Scientist: The target is a bacterial 3-hydroxyacyl-[acyl-carrier-protein] dehydratase, an enzyme of fatty-acid synthesis, and the chain here may be only one domain of it. The binder is a nanobody. Both are numbered sequentially along the chains shown.

Target sequence: MTGPYPHPKTILPHAYPFLLIDRILDLDEGERIVCLKNVTINEEFFQGHFKDNPVMPGSLIIEAMAQTSGLMIMKEKSKIAYLGKIKDAKFRKMVVPGDQLIITSSLVDKFPPWYAFEVVASVANEIVSEAEITLSLSL

Starting nanobody: QVQLQESGGGLVEAGGSLRLSCLGSGLTVRDYIMGWFRQAPGKEREFVASILSDSDITNYADSVKGRFTISRDNAKNTVYLQMSSLKPEDTAVYYCAGKQYRKDDVWGQGTQVTVSS

Predicted starting complex, target first:
Amino acid sequence: MTGPYPHPKTILPHAYPFLLIDRILDLDEGERIVCLKNVTINEEFFQGHFKDNPVMPGSLIIEAMAQTSGLMIMKEKSKIAYLGKIKDAKFRKMVVPGDQLIITSSLVDKFPPWYAFEVVASVANEIVSEAEITLSLSL
Amino acid sequence: QVQLQESGGGLVEAGGSLRLSCLGSGLTVRDYIMGWFRQAPGKEREFVASILSDSDITNYADSVKGRFTISRDNAKNTVYLQMSSLKPEDTAVYYCAGKQYRKDDVWGQGTQVTVSS
């Protein structure tokens, strides 16, 4: 991993509390990006998901994957990327407080303003989730 | 053999309306991201409008928002572009295109739209 990257809040239109990506770890522009989501005990969704059994909702893992993919194709906050399709989502292991999600998104197809990604999320170098995601970039 | 065929282009006065049609053959337009693109003489092809596969979610270029509407009729295997409040700068060849995940794009041959001032 090389060099500092801009903070995701400077690229994505998302804001607290819906901005999920903490850091860009690596970027090969137009091909591949790696991002970090720290999963902490203080996340508000753990209050309801689930009482006495905190587990990160699969739907929020998908949202983190979409934000990671958006960071690859967006340059500035002036545009919005809409989630257009989720395909073949798999949730292989539970994600719990204390985990660090490492999310790798690869651009596999494009038809601007649509972009398709293969996305893998890992904890401690083990795959916990994967999906195919399509984003539509607003103009 | 997979084909898209545009129709409905022509000459129209500024402020007028046209409806373009895009008929799919050898493909099911419901399963594709469908879009309209245009290319004016001496310019690069630009995005106009799109509709996602199996969805009513649409996207428009800022230059046509509020004036153009994309729609899909799955029973007729046809995509439409309703153009209203036409301007001379809308003059272009309009192309219908479709995309399916990990497949080659499909493009029509184009239909000319000319808006006179």

What does the site look like?

Colleague: It is mostly strand surface. Phe111, Trp114, Val108 and Ala116 on the target offer greasy area, with Pro112 and Pro113 in a neighbouring loop. Charged groups surround them: Lys85, Asp109, Lys110, Glu118 and Glu132. The starting nanobody sets Ile33 and Ala97 against Phe111, and its Lys99 pairs with Asp109. These structures are models and every ranking is computed from them, so each effect on binding is a prediction, not a measurement.

Scientist: Start with CDR3, then. What does Lys103→Glu do?

Colleague: Lys103 sits at the rim, only grazing the target's Asp109. The mutant ranks level with the starting design, which remains the incumbent. Glu103 also just grazes Asp109. A side chain with so little contact probably has little to lose, even when its charge flips.

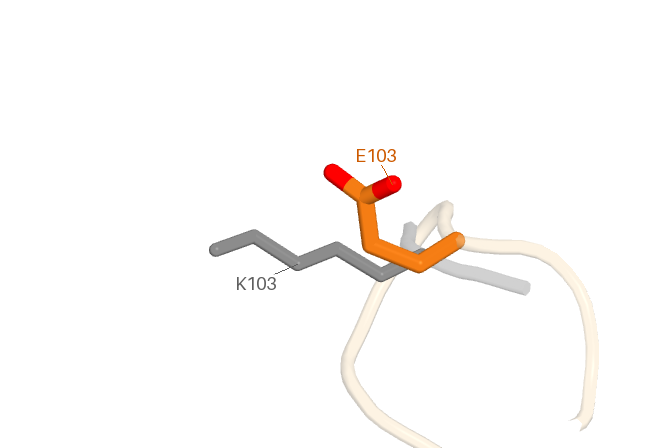
Close-up of Lys103→Glu, with the old side chain in gray and the new one in orange; no target residue is close enough to be drawn. Only one of the repeated predictions is pictured each time, with dashes for its possible hydrogen bonds; the discussion ignores those that don't recur across predictions.

Scientist: In CDR2, how about Ser53→Asp?

Colleague: Ser53 makes a hydrogen bond to the target's Lys85. With the change, the modelled interface improves, and this mutant becomes the incumbent. Asp53 forms a salt bridge with Lys85, and the likely reason is simply opposite charges meeting. Elsewhere, the binder's Asn59 now touches Pro113, while Tyr101 gives up a hydrogen bond to Glu118.

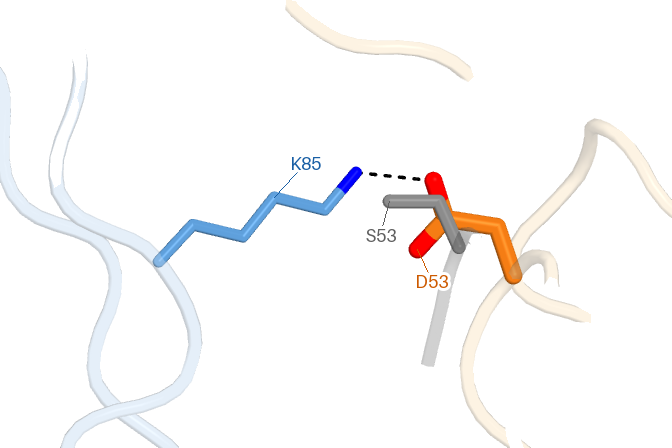
Close-up of Ser53→Asp, with the target's Lys85 in blue.

Scientist: Next is a pair, Ile51→Gln in CDR2 with Gly98→Leu in CDR3.

Colleague: Ile51 has no steady contact with the target, and Gly98 only brushes Phe111. Predicted affinity falls a long way, so the incumbent stands. The model can't place this mutant reliably, which leaves no new contacts to read. Leucine's extra bulk near Phe111 may be a problem, but the pair doesn't show which change does the harm.

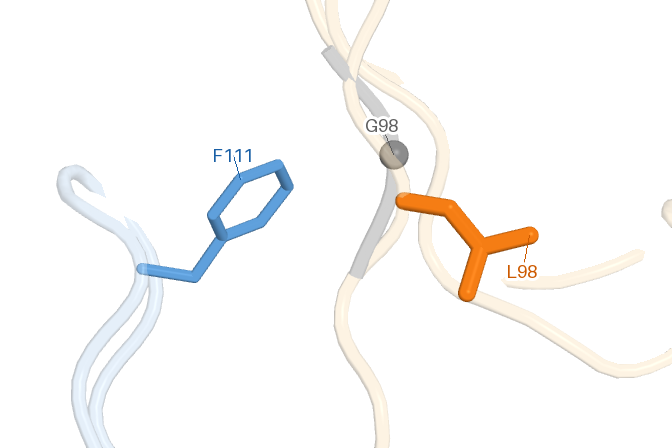
Close-up of Gly98→Leu, with the target's Phe111.

Scientist: And Gly98→Leu again, this time with Asp53→Asn?

Colleague: Here Asp53 holds the salt bridge to Lys85, and Gly98 is still the light neighbour of Phe111. The mutant ranks far lower than the incumbent, again without a dependable placement. Asparagine has no charge to offer Lys85, but Gly98→Leu is common to both failures and is the stronger suspect. Neither change has been tested alone.

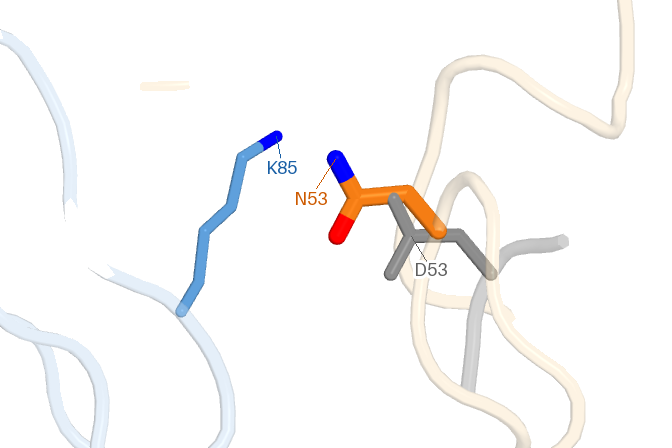
Close-up of Asp53→Asn, with the target's Lys85.

Scientist: Now Tyr101→Trp together with Lys103→Glu.

Colleague: In the incumbent, Tyr101 lies against the target's Ala116 and Glu132 and hydrogen-bonds to Glu132, while Lys103 is still out at the rim. There is a predicted gain, and both changes carry forward in a new incumbent. Trp101 reaches across Asp109, Lys110, Phe111, Trp114, Tyr115, Ala116 and Thr134, with a hydrogen bond to Thr134. Its broad aromatic surface plausibly suits this mixed patch. Glu103 still only grazes Asp109, and that change ranked level by itself in the starting design, so the evidence leans towards tryptophan without isolating it.

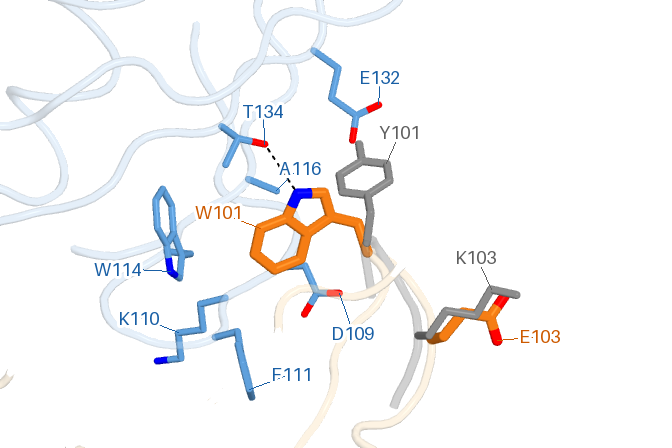
Close-up of Tyr101→Trp and Lys103→Glu, with the target's Asp109, Lys110, Phe111, Trp114, Ala116, Glu132 and Thr134.

Scientist: Back in CDR2, what about Thr58→Glu?

Colleague: Thr58 has no steady contact with the target. Predicted affinity neither rises nor falls to speak of, and the incumbent is kept. Glu58 finds no steady partner either, so the added charge probably has nothing nearby to act on.

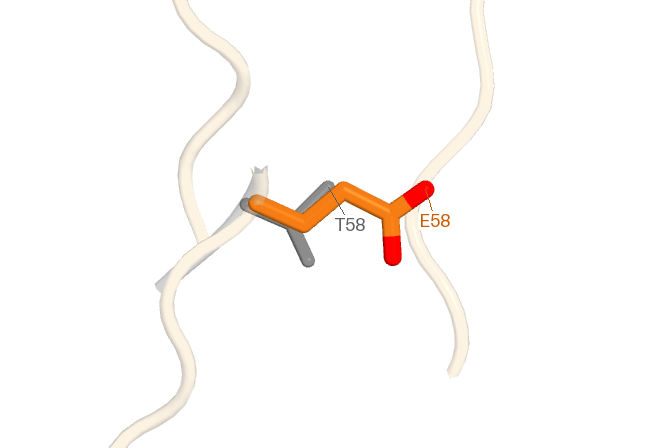
Close-up of Thr58→Glu; no target residue is close enough to be drawn.

Scientist: Then Asn59→Ser with Trp101→Phe?

Colleague: Asn59 touches Pro113, and its side chain hydrogen-bonds to the backbone of Leu137 and to Ser138. Trp101 has the wide footprint just described. The modelled interface deteriorates, and the incumbent holds. Ser59 keeps one hydrogen bond, to the backbone of Ser138. Phe101 still covers much of the patch but loses Phe111, Tyr115 and the hydrogen bond to Thr134. Both replacements are smaller and reach less, which may explain the loss, though their shares can't be separated.

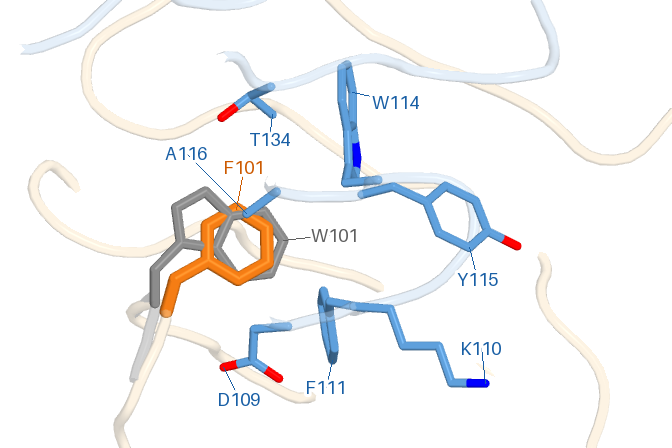
Close-up of Trp101→Phe, with the target's Asp109, Lys110, Phe111, Trp114, Tyr115, Ala116 and Thr134.

Scientist: Another CDR2 pair: Ser50→Thr and Asp53→Ser.

Colleague: Ser50 hydrogen-bonds to the target's Trp114, and Asp53 has its salt bridge with Lys85. This mutant ranks about even with the incumbent, which stays. Thr50 keeps the hydrogen bond and also rests against Trp114. Ser53 hydrogen-bonds to Lys85 through both backbone and side chain. Those polar contacts may make up for the missing charge, or Thr50 may be compensating; the pair can't say.

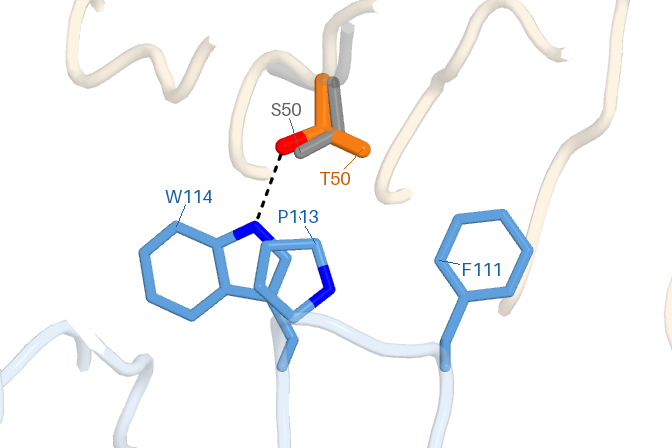
Close-up of Ser50→Thr, with the target's Phe111, Pro113 and Trp114.

Scientist: What about Arg102→His in CDR3?

Colleague: Arg102 forms salt bridges with the target's Glu118 and Glu132, and its backbone hydrogen-bonds to Asp109. Predicted affinity is essentially unchanged, so the incumbent remains. His102 keeps the backbone hydrogen bond, adds one to Glu132 and touches Val108, but no longer engages Glu118. Histidine can still make a polar contact with an acid, which is perhaps enough here.

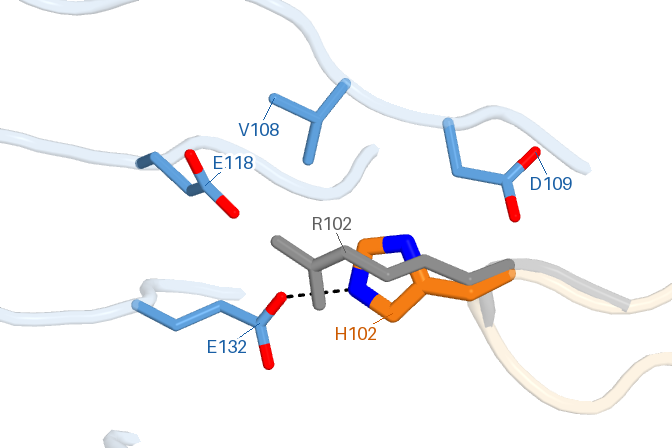
Close-up of Arg102→His, with the target's Val108, Asp109, Glu118 and Glu132.

Scientist: Try Trp101→Leu with Asp105→Thr.

Colleague: Trp101 spans the central patch, and Asp105 lies against Phe111. The mutant ranks lower, and the incumbent is retained. Leu101 touches only Asp109 and Ala116, and Thr105 hardly meets Phe111. Leucine is greasy but has neither the aromatic breadth nor a hydrogen-bonding group, a likely part of the loss; the share due to Thr105 is unknown.

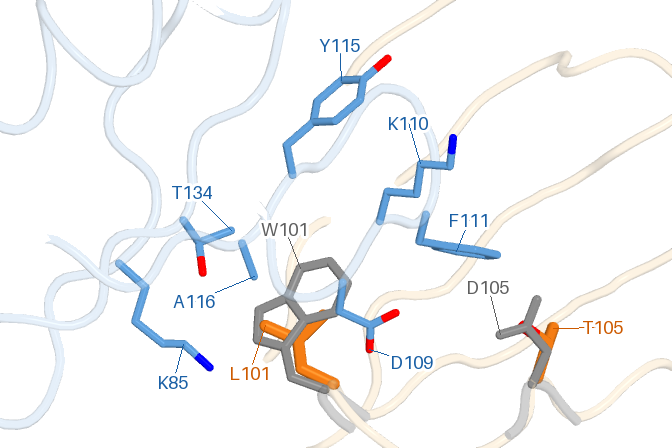
Close-up of Trp101→Leu and Asp105→Thr, with the target's Lys85, Asp109, Lys110, Phe111, Tyr115, Ala116 and Thr134.

Scientist: And Trp101→Met, with nothing else altered?

Colleague: The same tryptophan contacts are at stake, including the hydrogen bond to Thr134. There is a predicted loss, and the incumbent keeps its place. Met101 still touches Asp109, Lys110, Trp114, Tyr115 and Ala116, but not Phe111 or Thr134. This change stands alone, so the loss belongs to position 101. A flexible, non-aromatic chain seems a poorer cover for the patch.

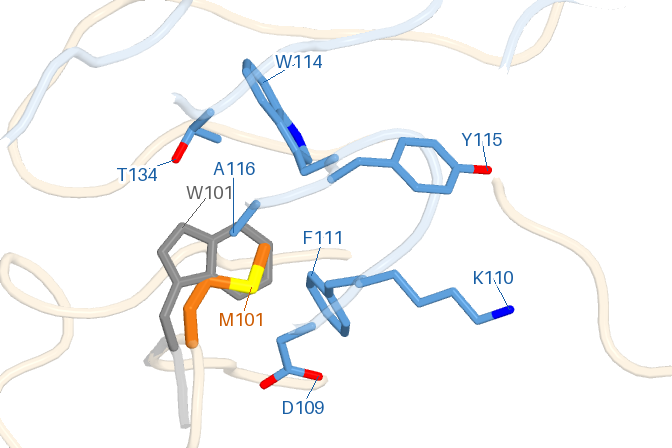
Close-up of Trp101→Met, with the target's Asp109, Lys110, Phe111, Trp114, Tyr115, Ala116 and Thr134.

Scientist: Position 103 once more: Glu103→Leu?

Colleague: Glu103 is at the rim, just within reach of Asp109. The ranking hardly moves, and the incumbent stays. Leu103 is equally marginal. Lysine, glutamate and leucine have now all sat here with the same slight contact, which suggests that the side chain matters little.

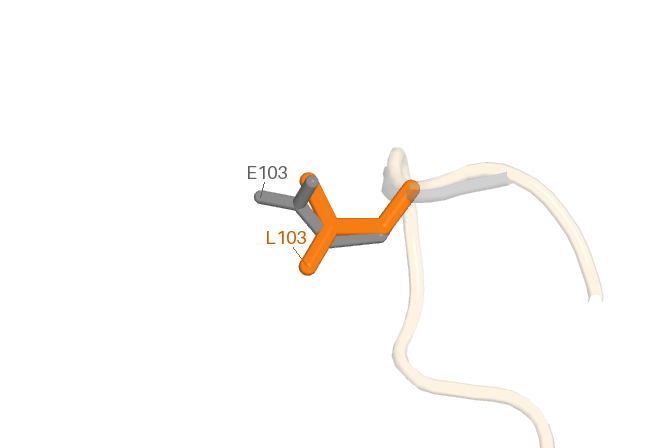
Close-up of Glu103→Leu; no target residue is close enough to be drawn.

Scientist: Next, Ile33→Met in CDR1 with Ser50→Tyr in CDR2.

Colleague: Ile33 lies against the target's Phe111 and Trp114, and Ser50 hydrogen-bonds to Trp114. The modelled interface deteriorates badly, so the incumbent stands. Met33 loses steady contact altogether, while Tyr50 leans on Pro113 and Trp114. Tyrosine is much larger than serine and may disturb its surroundings, but the pair leaves the blame open.

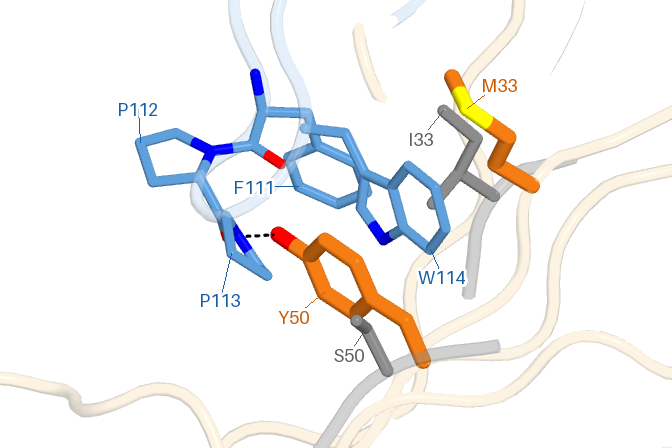
Close-up of Ile33→Met and Ser50→Tyr, with the target's Phe111, Pro112, Pro113 and Trp114.

Scientist: How does Ala97→Glu fare?

Colleague: Ala97 is a small residue set against Phe111. Predicted affinity falls, and the incumbent is unchanged. Glu97 still touches Phe111, but the binder's Asp105 no longer does. A bulkier, charged side chain is probably a poor match for an aromatic ring.

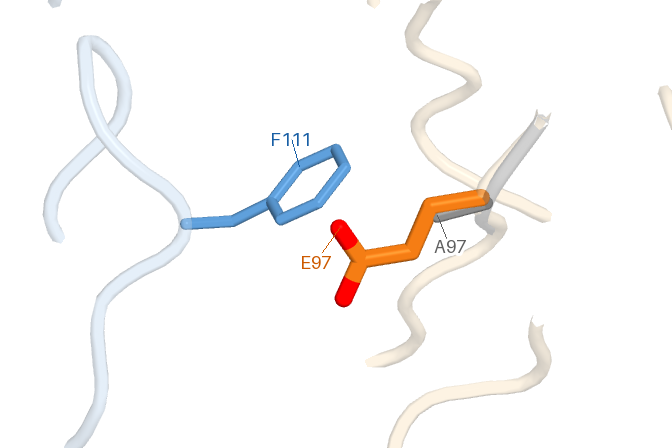
Close-up of Ala97→Glu, with the target's Phe111.

Scientist: And Gln100→Phe?

Colleague: Gln100 has only marginal contact with Asp109. The mutant and the incumbent rank about equally, so the incumbent stays. Phe100 is no closer to the target in any useful way, and its added greasy surface apparently finds nothing to cover.

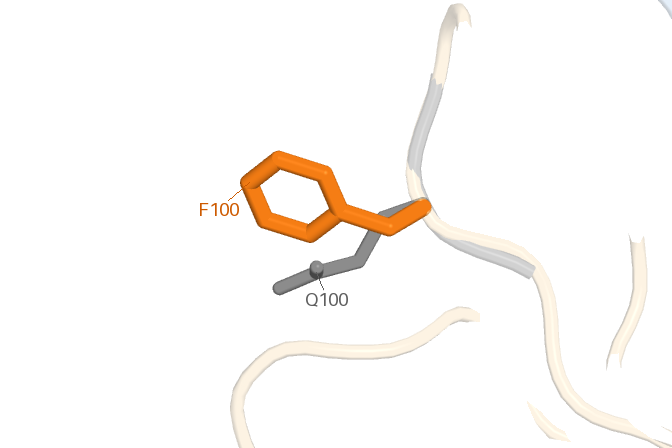
Close-up of Gln100→Phe; no target residue is close enough to be drawn.

Scientist: Now Trp101→Asn, again a single change.

Colleague: That removes the tryptophan from the middle of the patch. The mutant ranks far below the incumbent, which holds. Asn101 has one contact left, a hydrogen bond to Glu132. A small polar side chain can't cover the greasy area that tryptophan did, the likely cause of so large a predicted loss.

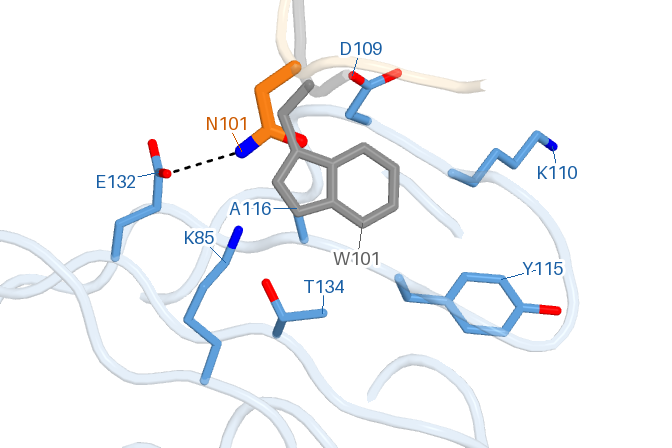
Close-up of Trp101→Asn, with the target's Lys85, Asp109, Lys110, Tyr115, Ala116, Glu132 and Thr134.

Scientist: What of Asp105→Phe?

Colleague: Asp105 rests against Phe111. There is a large predicted loss, and the incumbent remains. Phe105 also touches Phe111, so the contact itself survives, but Ala97 loses its own. The larger ring may be crowding its neighbour, though the contacts don't fully account for the size of the drop.

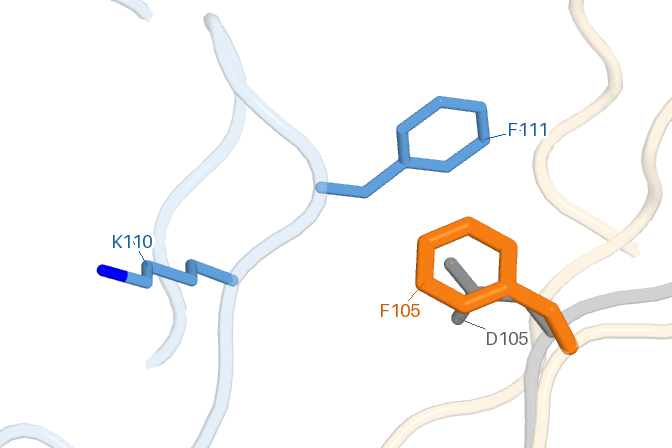
Close-up of Asp105→Phe, with the target's Lys110 and Phe111.

Scientist: And Asn59→Gln paired with Trp101→Tyr?

Colleague: Asn59 has its hydrogen bonds at Leu137 and Ser138, and Trp101 its broad footprint. Predicted affinity falls sharply, and the incumbent stays. Gln59 shifts to Tyr82, Pro113, Trp114 and Ser136, with a hydrogen bond to Ser136. Tyr101 touches Val108, Asp109, Ala116 and Glu132 and hydrogen-bonds to Glu118, while Arg102 loses its salt bridge with Glu132. Plenty of contacts remain, so their number doesn't explain the drop; losing tryptophan's coverage may contribute.

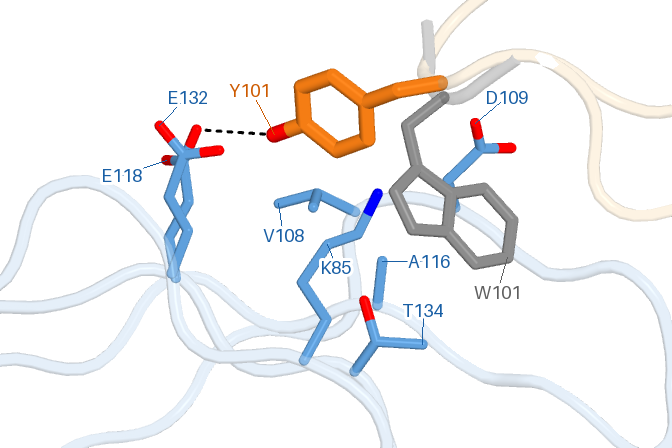
Close-up of Trp101→Tyr, with the target's Lys85, Val108, Asp109, Ala116, Glu118, Glu132 and Thr134.

Scientist: So which design comes out on top?

Colleague: The one carrying Ser53→Asp, Tyr101→Trp and Lys103→Glu. It ranks far higher than the starting nanobody, though the model is only moderately confident of its interface.

Best design: QVQLQESGGGLVEAGGSLRLSCLGSGLTVRDYIMGWFRQAPGKEREFVASILDDSDITNYADSVKGRFTISRDNAKNTVYLQMSSLKPEDTAVYYCAGKQWREDDVWGQGTQVTVSS

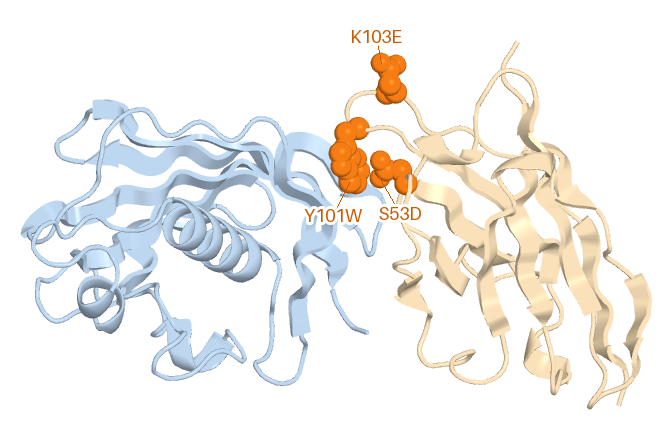
The whole final complex, with the target in pale blue, the binder in pale orange, and the side chains that differ from the start as orange spheres.

Scientist: What does this target want from a binder?

Colleague: Above all, the predictions favor a broad aromatic at position 101, over Asp109 to Ala116 and Thr134. Tryptophan is best there. Methionine and asparagine are worse on their own, and phenylalanine, leucine and tyrosine are worse in pairs.

Around it, small or well-fitted residues are favored against Phe111 and Trp114. Keep Ala97, since glutamate alone costs predicted affinity, and Asp105, since phenylalanine alone costs much more. Ile33 and a small residue at 50 look sensible, but Met33 and Tyr50 were only tried together. Gly98 is best left alone: leucine there accompanies two large losses, each with a second change present.

At the edges, match polarity. An acid at 53 suits Lys85, although serine ranks level when Thr50 comes with it. Asn59 appears useful for reaching Leu137 and Ser138, but its replacements always came with a change at 101. At 102, arginine and histidine rank alike, and both reach Glu132.

Positions 58, 100 and 103 tolerate what was tried, so they are poor places to look for affinity but may have room for other needs. Lys99, which pairs with Asp109, was never varied, so its importance is untested. The main things to avoid are shrinking residue 101 and forcing bulk in beside Phe111.